The target is a TlpA family protein disulfide reductase from a Saprospirales bacterium: MKIILVALGLLLGANFSDAGDFAQKADRVSKVDVLNFDELEPMLCPERAGEETMVVNFFATWCQPCVKEMPYFLELYEEYREEGLRFIIVSLDFPQHLESRLLPFIEENNIEVEVYLLDDTRQNYWIPKVSEDWSGSIPATIVCNGEVRKFYEREFHNTGELKEVVDPLLFN

The starting binder is a nanobody, numbered sequentially along its chain: QVQLVESGGGLVQPRGSLRLSCAASGFSISSAIISWYRQAPGKEREMVSTIFGDGSITNYSDSVKGRFTISRDNAKNTVYLHMNSLKPEDTAVYYCNAYLLRWLPWGQGTQVTVSS

Predicted structure:
């Protein structure tokens, strides 16, 4: 008559999620949204970002130069966050490695900025939409402000190199 | 152009050893995932081993585990397959492939023949 056992399964899931997620959401970023490109694309230099300077970095935890440059991006963000810099990380790790590779990487590096996992096997569709000339190699970075959008298919070797491409858009 | 070239195959006695090479040009192996595959006559191509750009090793097929080792030399931009304790069942054309957000086209491979 009262068929609450199915609802109990949902309630247990909800209770576990509510208690754990609430505490973690209050104190830190605890998850990464997994998106296809149609979901990600509006976040990449949107019209609203015309009032903000945005850096978008494409990386994977298995990409050695991507990992080597990440500290310089994080240093830049900490220095320029009060100047209005927005920083988004797009992981190209395989989705099955979210828990085994990406989440540990985020924790070890104390990454508190927006991180998305792009799960879209249509590389021939989305790679040209990011940049017509992109070969698909990582690391790769978008720097944008308003209608200005620059794409860098390269490793940055220090924070100064990043400032050279960010400062013109952030400071005039 | 982005390219991988397999080499090092040959005829070998049972329980012998060989080292295969996968030489990359046009990209760095540290920015890619490199896998070895093999195809025996009349069979489908099967994965043998994989190495990530950061040097990690994600798996070996059960048939080669404990006998084969994948490694790399970044200075030579080359991935190796070290094959020990070879069996006649290991006779195949061996291919390497790279993932650079897409898998590259297959190369010609290198023939390994283990005599009986």
């Amino acid at each position: 008559m009262k068929i609450i056992l199915v609802a109990l399964g949902l309630l247990l899931g909800a209770n576990f999620s509510d208690a754990g997620d609430f505490a973690q959401k209050a104190d830190r970023v605890s998850k990464v949204d997994v998106l296809n490109f149609d979901e990600l694309e509006p976040m990449l230099c949107p019209e609203r970002a015309g009032e903000e300077t945005m850096v978008v970095n494409f990386f994977a935890t298995w990409c050695q130069p991507c990992v080597k440059e990440m500290p310089y991006f994080l240093e830049l963000y900490e220095e320029y966050r009060e100047e209005g810099l927005r920083f988004i990380i797009v992981s190209l790790d395989f989705p099955q490695h979210l828990e085994s590779r990406l989440l540990p990487f985020i924790e070890e590096n104390n990454i508190e900025v927006e991180v998305y996992l792009l799960d879209d096997t249509r590389q021939n569709y989305w790679i040209p939409k990011v940049s017509e000339d992109w070969s698909g190699s990582i690391p790769a970075t978008i720097v944008c402000n308003g209608e200005v959008r620059k794409f860098y298919e390269r490793e940055f070797h220090n924070t100064g190199e990043l400032k050279e491409v960010v400062d013109p858009l952030l400071f005039n | 152009q982005v390219q991988l070239v397999e080499s090092g195959g040959g005829l070998v006695q049972p329980r012998g050893s060989l080292r295969l090479s996968c030489a990359a040009s046009g990209f760095s192996i540290s920015s890619a995932i490199i896998s070895w595959y093999r195809q025996a006559p009349g069979k489908e191509r099967e994965m043998v081993s994989t190495i990530f750009g950061d040097g990690s090793i994600t798996n070996y097929s059960d048939s080669v585990k404990g006998r084969f080792t994948i490694s790399r030399d970044n200075a030579k931009n080359t991935v190796y397959l070290h094959m020990n304790s070879l069996k006649p069942e290991d006779t195949a054309v061996y291919y390497c492939n790279a993932y650079l957000l897409r898998w590259l086209p297959w190369g010609q491979g290198t023939q390994v023949t283990v005599s009986s």

Every structure and binding outcome here is predicted by computation; nothing is measured.

Q: In the nanobody, S31 grazes target W62, P65 and I138, while D54 hydrogen-bonds and packs with target W62 and forms a salt bridge with target R101. What does S31D/D54T do?

A: The variant is a far poorer predicted binder, so the starting design stands. The model cannot place it reliably. Threonine lacks the charge for the salt bridge, and aspartate may suit the largely nonpolar surroundings of position 31 poorly.

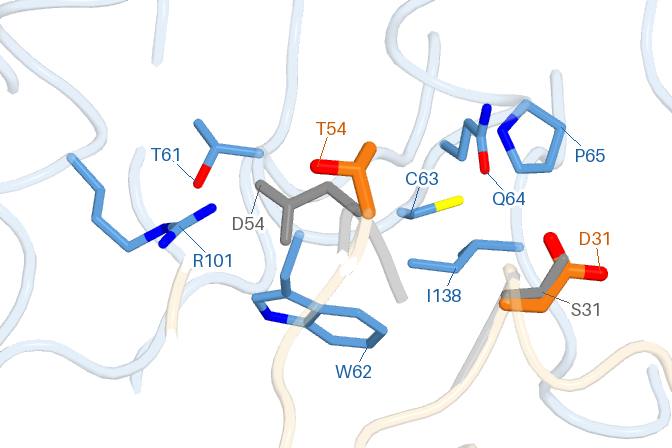
S31D/D54T on the earlier pose near target W62, P65 and R101, with old side chains gray, new ones orange and target residues blue. Here and below, any dashes link polar atoms that lie close in one sampled model; the description keeps to bonds found in a majority of the models.

Q: S30 packs against target Q64, their backbones hydrogen-bonded. Binder L101, in CDR3, sits among target L92, I127, W134, G136 and I138, its backbone bonded to Q123. How does S30E/L101Q fare?

A: By the model, it is much less likely to bind, and its position is uncertain. Polar glutamine probably suits that hydrophobic patch poorly, though E30 may also contribute.

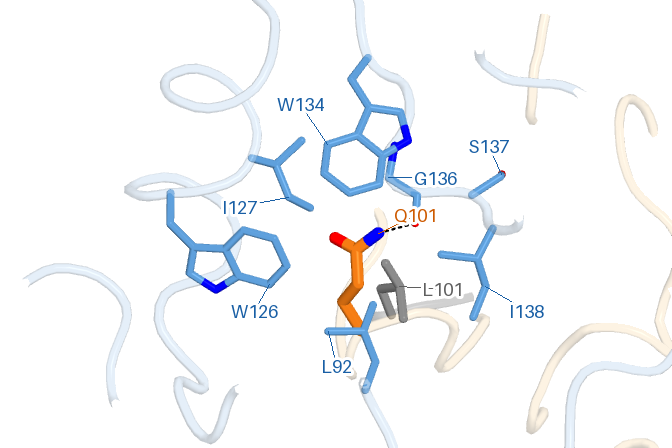
L101Q beside target L92, I127, W134 and I138.

Q: F52, in CDR2, lies against target W62, H97 and R101, and binder L101 occupies the hydrophobic patch. What about F52L/L101Y?

A: The pair is predicted to destabilize the complex greatly, leaving no dependable pose. Leucine gives up a flat aromatic face, and tyrosine may be too bulky for the patch.

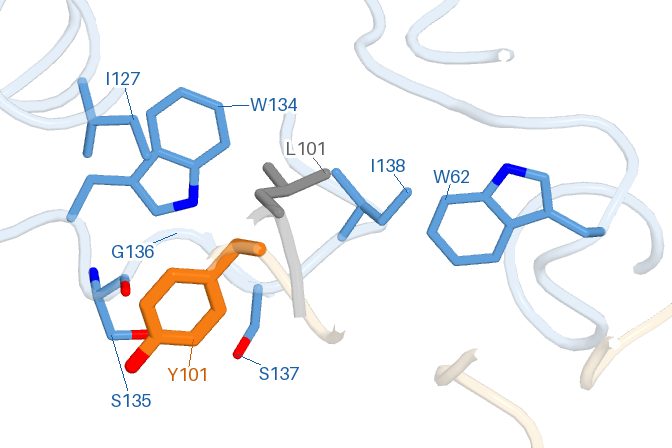
L101Y on the earlier pose, near target I127, W134 and I138.

Q: I33, in CDR1, touches target W62 and F94. What follows from I33F/L101H, which again replaces the leucine beside target I127 and W134?

A: Predicted binding is far poorer, with no clear placement. Phenylalanine may crowd the target's rings, and histidine brings polarity to a nonpolar site.

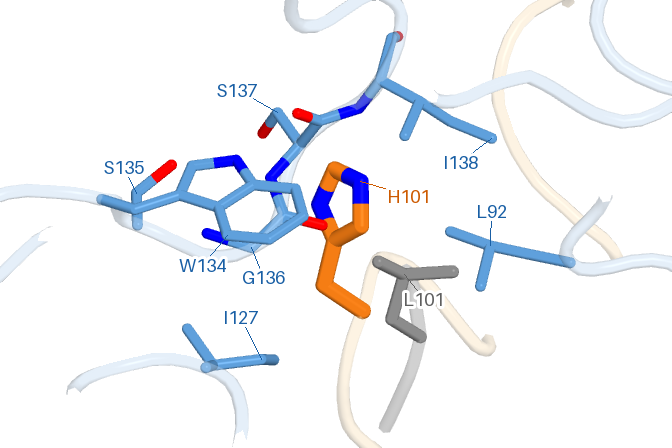
L101H on the earlier pose, near target L92, I127 and W134.

Q: S30 holds target Q64, while T58, in CDR2, has no lasting target contact. What is the effect of S30T/T58E?

A: This is a better predicted binder and becomes the best design so far. T30 keeps both interactions with Q64, E58 brushes target H97, and F52 loses its packing against target R101. These small changes do not explain the gain.

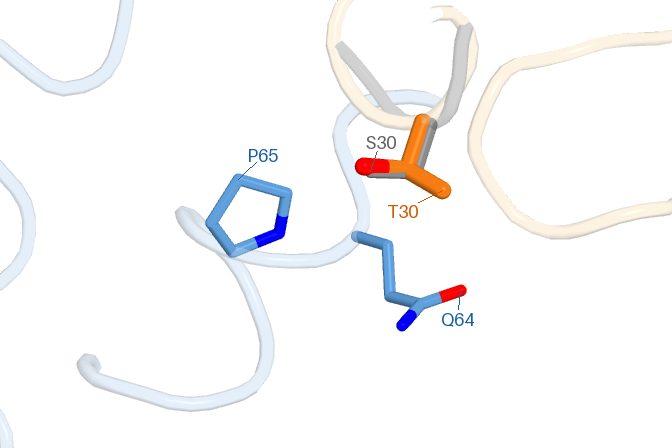
S30T beside target Q64 and P65.

Q: S31 now skims target W62, C63, P65 and I138, and I33 packs against target W62 and F94. How does S31G/I33A compare?

A: The model finds it more likely to bind, and both mutations are kept. G31 retains the light contacts, A33 packs against W62 only, and the pose shifts. F52 gains target F94 and L100 gains target L92 and W126, while binder L101 loses L92, W134 and its bond to Q123. Smaller CDR1 residues may let the nanobody settle differently.

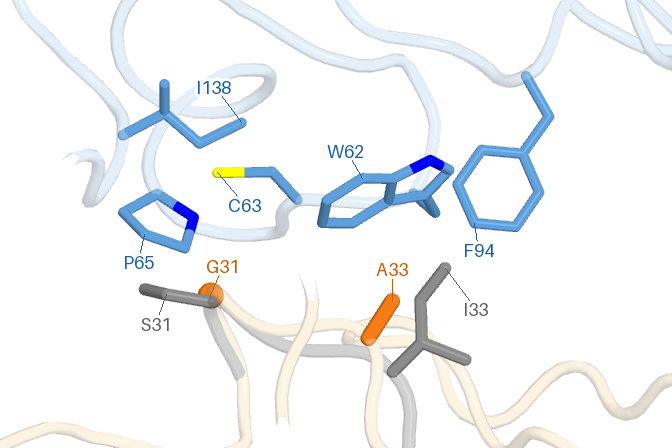
S31G/I33A beside target W62, P65 and F94.

Q: G53 and D54, in CDR2, both make backbone hydrogen bonds with target W62, and D54 pairs with target R101. What does G53N/D54H do?

A: It is predicted to destabilize the complex severely, and no trustworthy pose emerges. Histidine removes the negative charge, and a side chain at 53 may disturb the close backbone approach.

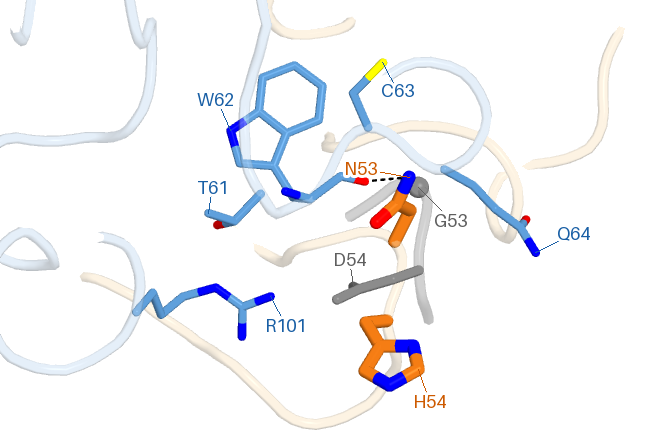
G53N/D54H near target W62, Q64 and R101.

Q: F52 now contacts target W62, F94 and H97, and L100, in CDR3, contacts target L92, Q123 and W126. How does F52R/L100Y fare?

A: Binding becomes much less likely by the model, which cannot settle on an arrangement. Arginine puts charge among aromatic rings, and tyrosine may overfill the leucine's space.

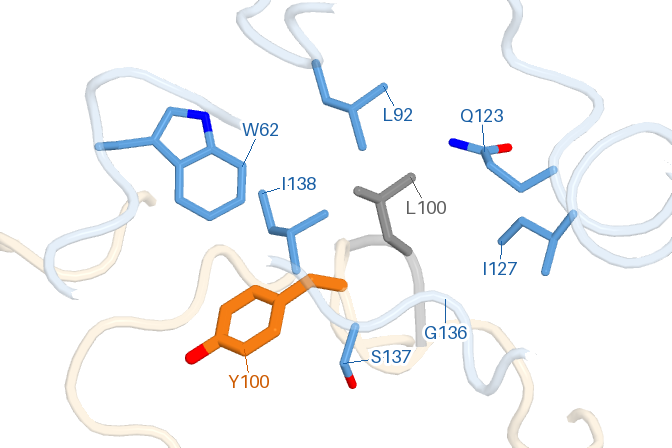
L100Y near target L92, Q123 and I138.

Q: A32, in CDR1, only brushes target W62, and binder L101 now rests on target S137. What happens with A32P/L101P?

A: The result is a far poorer predicted binder of uncertain orientation. Proline restricts the backbone and removes its amide hydrogen, so either loop could be distorted.

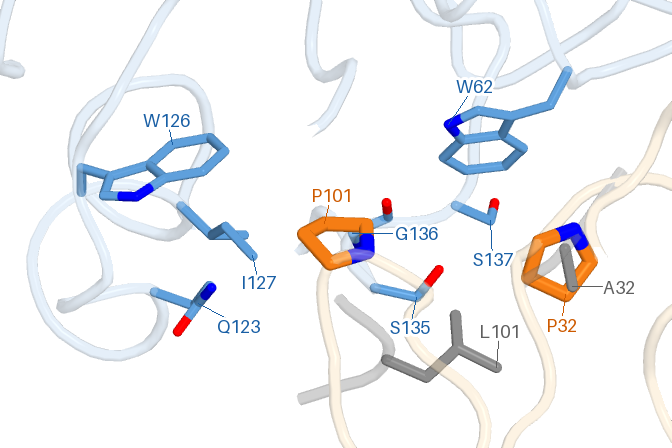
A32P/L101P on the earlier pose, near target W62 and S137.

Q: F52 lies against target W62, F94 and H97. R102, in CDR3, packs on target I127, P128 and S135 and hydrogen-bonds to the backbone of E132, W134 and S135. What about F52W/R102N?

A: Predicted binding is much poorer. W52 keeps the same partners, but N102 exchanges the arginine's network for a hydrogen bond to target Q123. W103 loses target D133 and W134, while L100 gains I138. The rearranged CDR3 may be responsible, or the larger ring at 52.

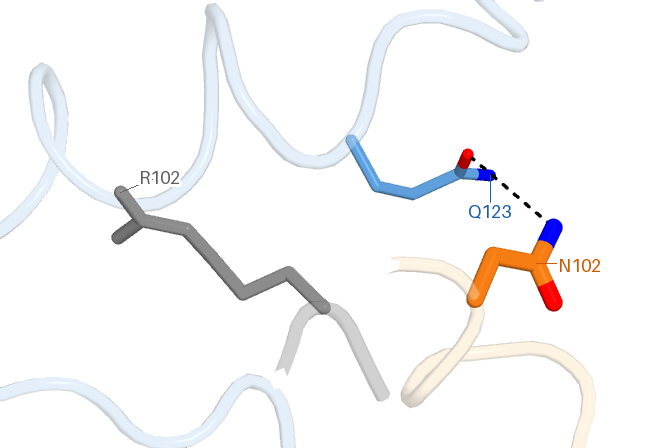
R102N beside target Q123, with the old binder laid onto the new pose.

Q: In CDR3, Y99 packs against target W62 and F94, and W103 against target D133, W134 and S135. What does Y99L/W103L do?

A: This variant is less likely to bind, by the model, and is dropped. L99 keeps only F94, and L103 contacts target N124 instead. F52 also loses target H97, and S56 its bond to target R101. Leucines probably cover less surface than the rings did.

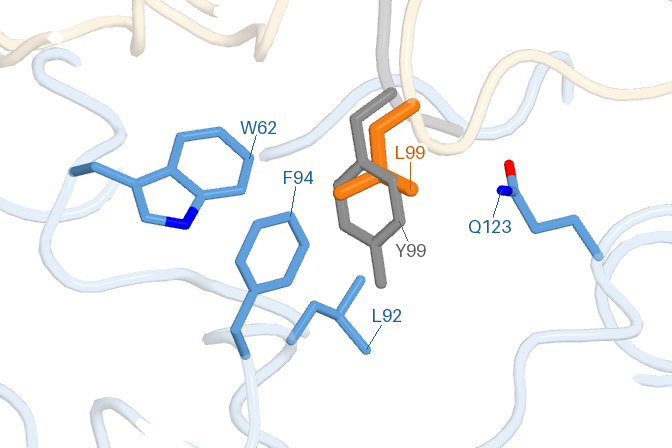
Y99L beside target W62 and F94.

Q: T30 packs and hydrogen-bonds with target Q64, while G31 lightly touches target W62, C63, P65 and I138. How does T30R/G31L compare?

A: A large destabilization of the complex is predicted, with no reliable placement. CDR1 may lie too close to the target to accommodate larger side chains.

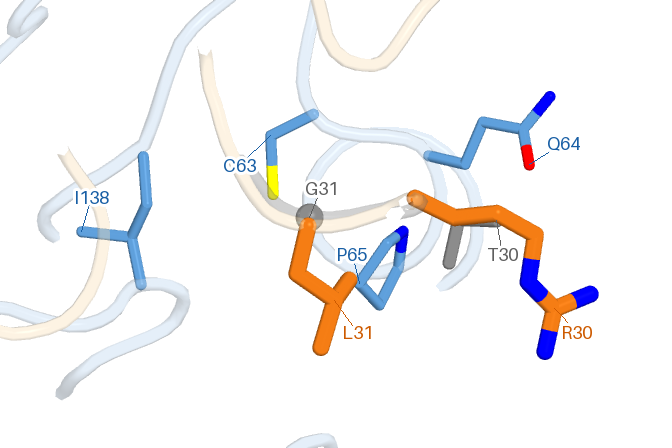
T30R/G31L on the earlier pose, near target C63, Q64 and P65.

Q: G31 grazes target W62 and its neighbours, and R102 bonds to the target backbone around W134. What follows from G31T/R102L?

A: It is a much poorer predicted binder. T31 brushes only W62, and T30 loses target Q64. L102 keeps target I127 and the backbone bond to S135, but not the other hydrogen bonds. Threonine may push CDR1 away, though either mutation could be costly.

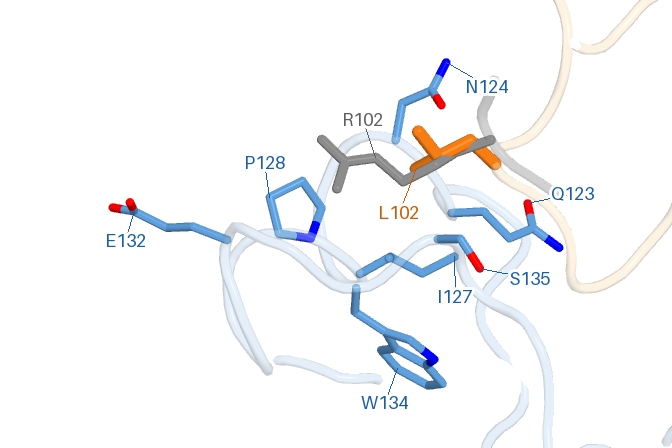
R102L near target I127, W134 and S135.

Q: G53 and D54 bond to the backbone of target W62, with D54 also engaging target R101. What is the effect of G53K/D54Y?

A: The model rates binding far less likely and finds no convincing pose. The salt bridge cannot form, and the added bulk probably obstructs the backbone pairing.

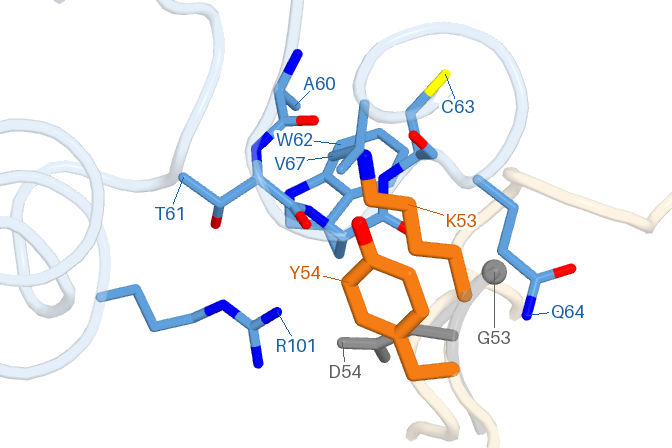
G53K/D54Y on the earlier pose, near target W62, Q64 and R101.

Q: S56, in CDR2, hydrogen-bonds to target R101, and R102 lies along target I127, P128 and S135. How does S56Y/R102G fare?

A: The complex is predicted to be greatly destabilized. Y56 only skims target H97 and R101, and G102 makes no lasting contact. L100 trades target W126 for W62 and I138, and W103 trades D133 and W134 for N124. Glycine may leave CDR3 too flexible.

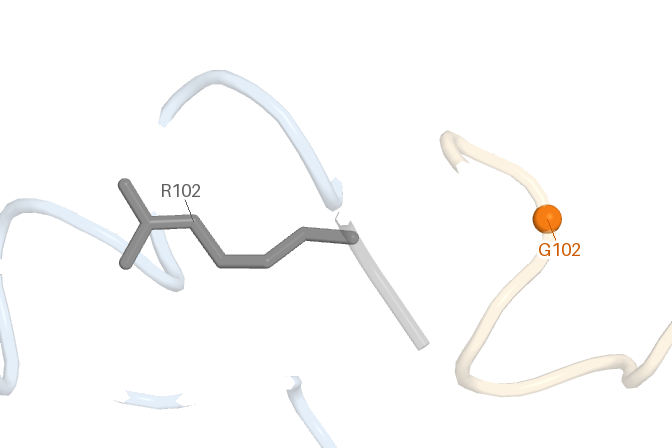
R102G, with the old binder laid onto the new pose and no target residue near enough to draw.

Q: G31 sits lightly against target P65 and I138, and R102 bonds to target E132, W134 and S135. What about G31R/R102L?

A: This is a far poorer predicted binder. R31 hydrogen-bonds to target S137 and the I138 backbone, but L102 holds only S135. T30 stops packing against target Q64, and W103 loses target D133 and W134. The new bonds apparently cannot offset the losses.

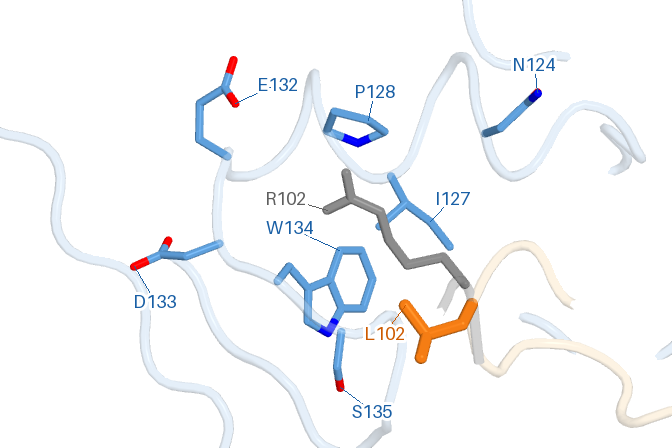
R102L near target I127, P128 and S135.

Q: S56 bonds to target R101, and R102 has its network around target S135. What does S56R/R102E do?

A: By the model it is more likely to bind, making it the best design so far. R56 packs against target R101 despite their like charges, and E102 bonds to target Q123. V2 gains target S135, G53 bonds to Q64 and L100 gains I138, while F52 loses H97. W103 leaves target D133 and W134 for Q123, N124, I127 and P128. That repacking may help; the Q123 bond alone seems insufficient, since N102 makes it too.

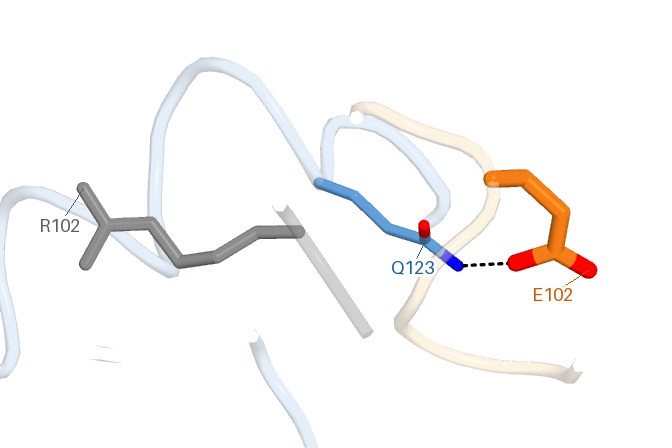
R102E beside target Q123, with the old binder laid onto the new pose.

Q: R56 lies against target R101. W103 packs on target Q123, N124, I127, P128 and S135, and bonds to the S135 backbone. How does R56S/W103D compare?

A: Predicted binding is far poorer, so neither mutation is kept. S56 regains its bond to target R101, but D103 merely grazes S135. G53 loses its bond to target Q64, E102 its bond to Q123, and L104 its contact with S135. Since earlier designs tolerate S56, losing the broad tryptophan ring is the likelier cause.

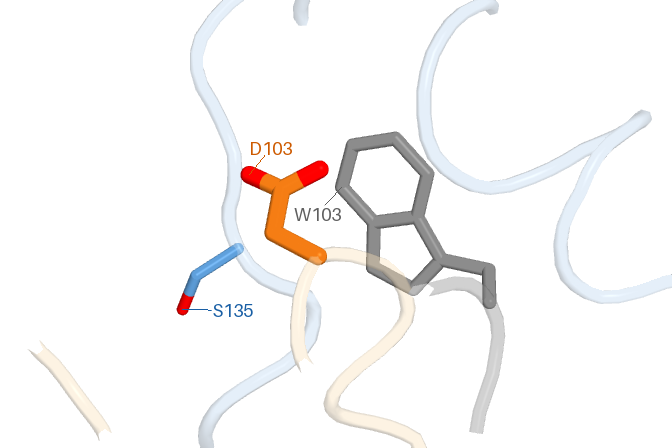
W103D beside target S135, with the old binder laid onto the new pose.

The best design overall carries S30T/S31G/I33A/S56R/T58E/R102E and is a far better predicted binder than the start, with a confidently modelled interface: QVQLVESGGGLVQPRGSLRLSCAASGFSITGAAISWYRQAPGKEREMVSTIFGDGRIENYSDSVKGRFTISRDNAKNTVYLHMNSLKPEDTAVYYCNAYLLEWLPWGQGTQVTVSS

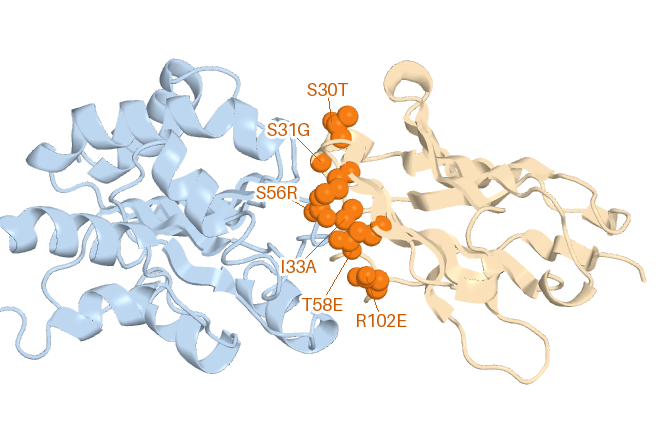
The final complex, with the target pale blue, the binder pale orange and side chains that differ from the start as orange spheres.

Because mutations come in pairs, preferences at single positions remain inferences. Around target W62, F94 and Q64, the predictions favor aromatic F52 and Y99, small residues at binder positions 30, 31 and 33, and G53 for close backbone pairing. They also favor an acidic D54 facing target R101.

In CDR3, they favor leucines at 100 and 101, lying against target L92, W126, I138 and the S135 to S137 loop, and a broad W103 over target I127 and P128. Glutamate at 102 is favored in combination with R56. The predictions argue against bulk in CDR1 or at 53, prolines at 32 and 101, losing the charge at 54, and polar replacements for the hydrophobic contacts.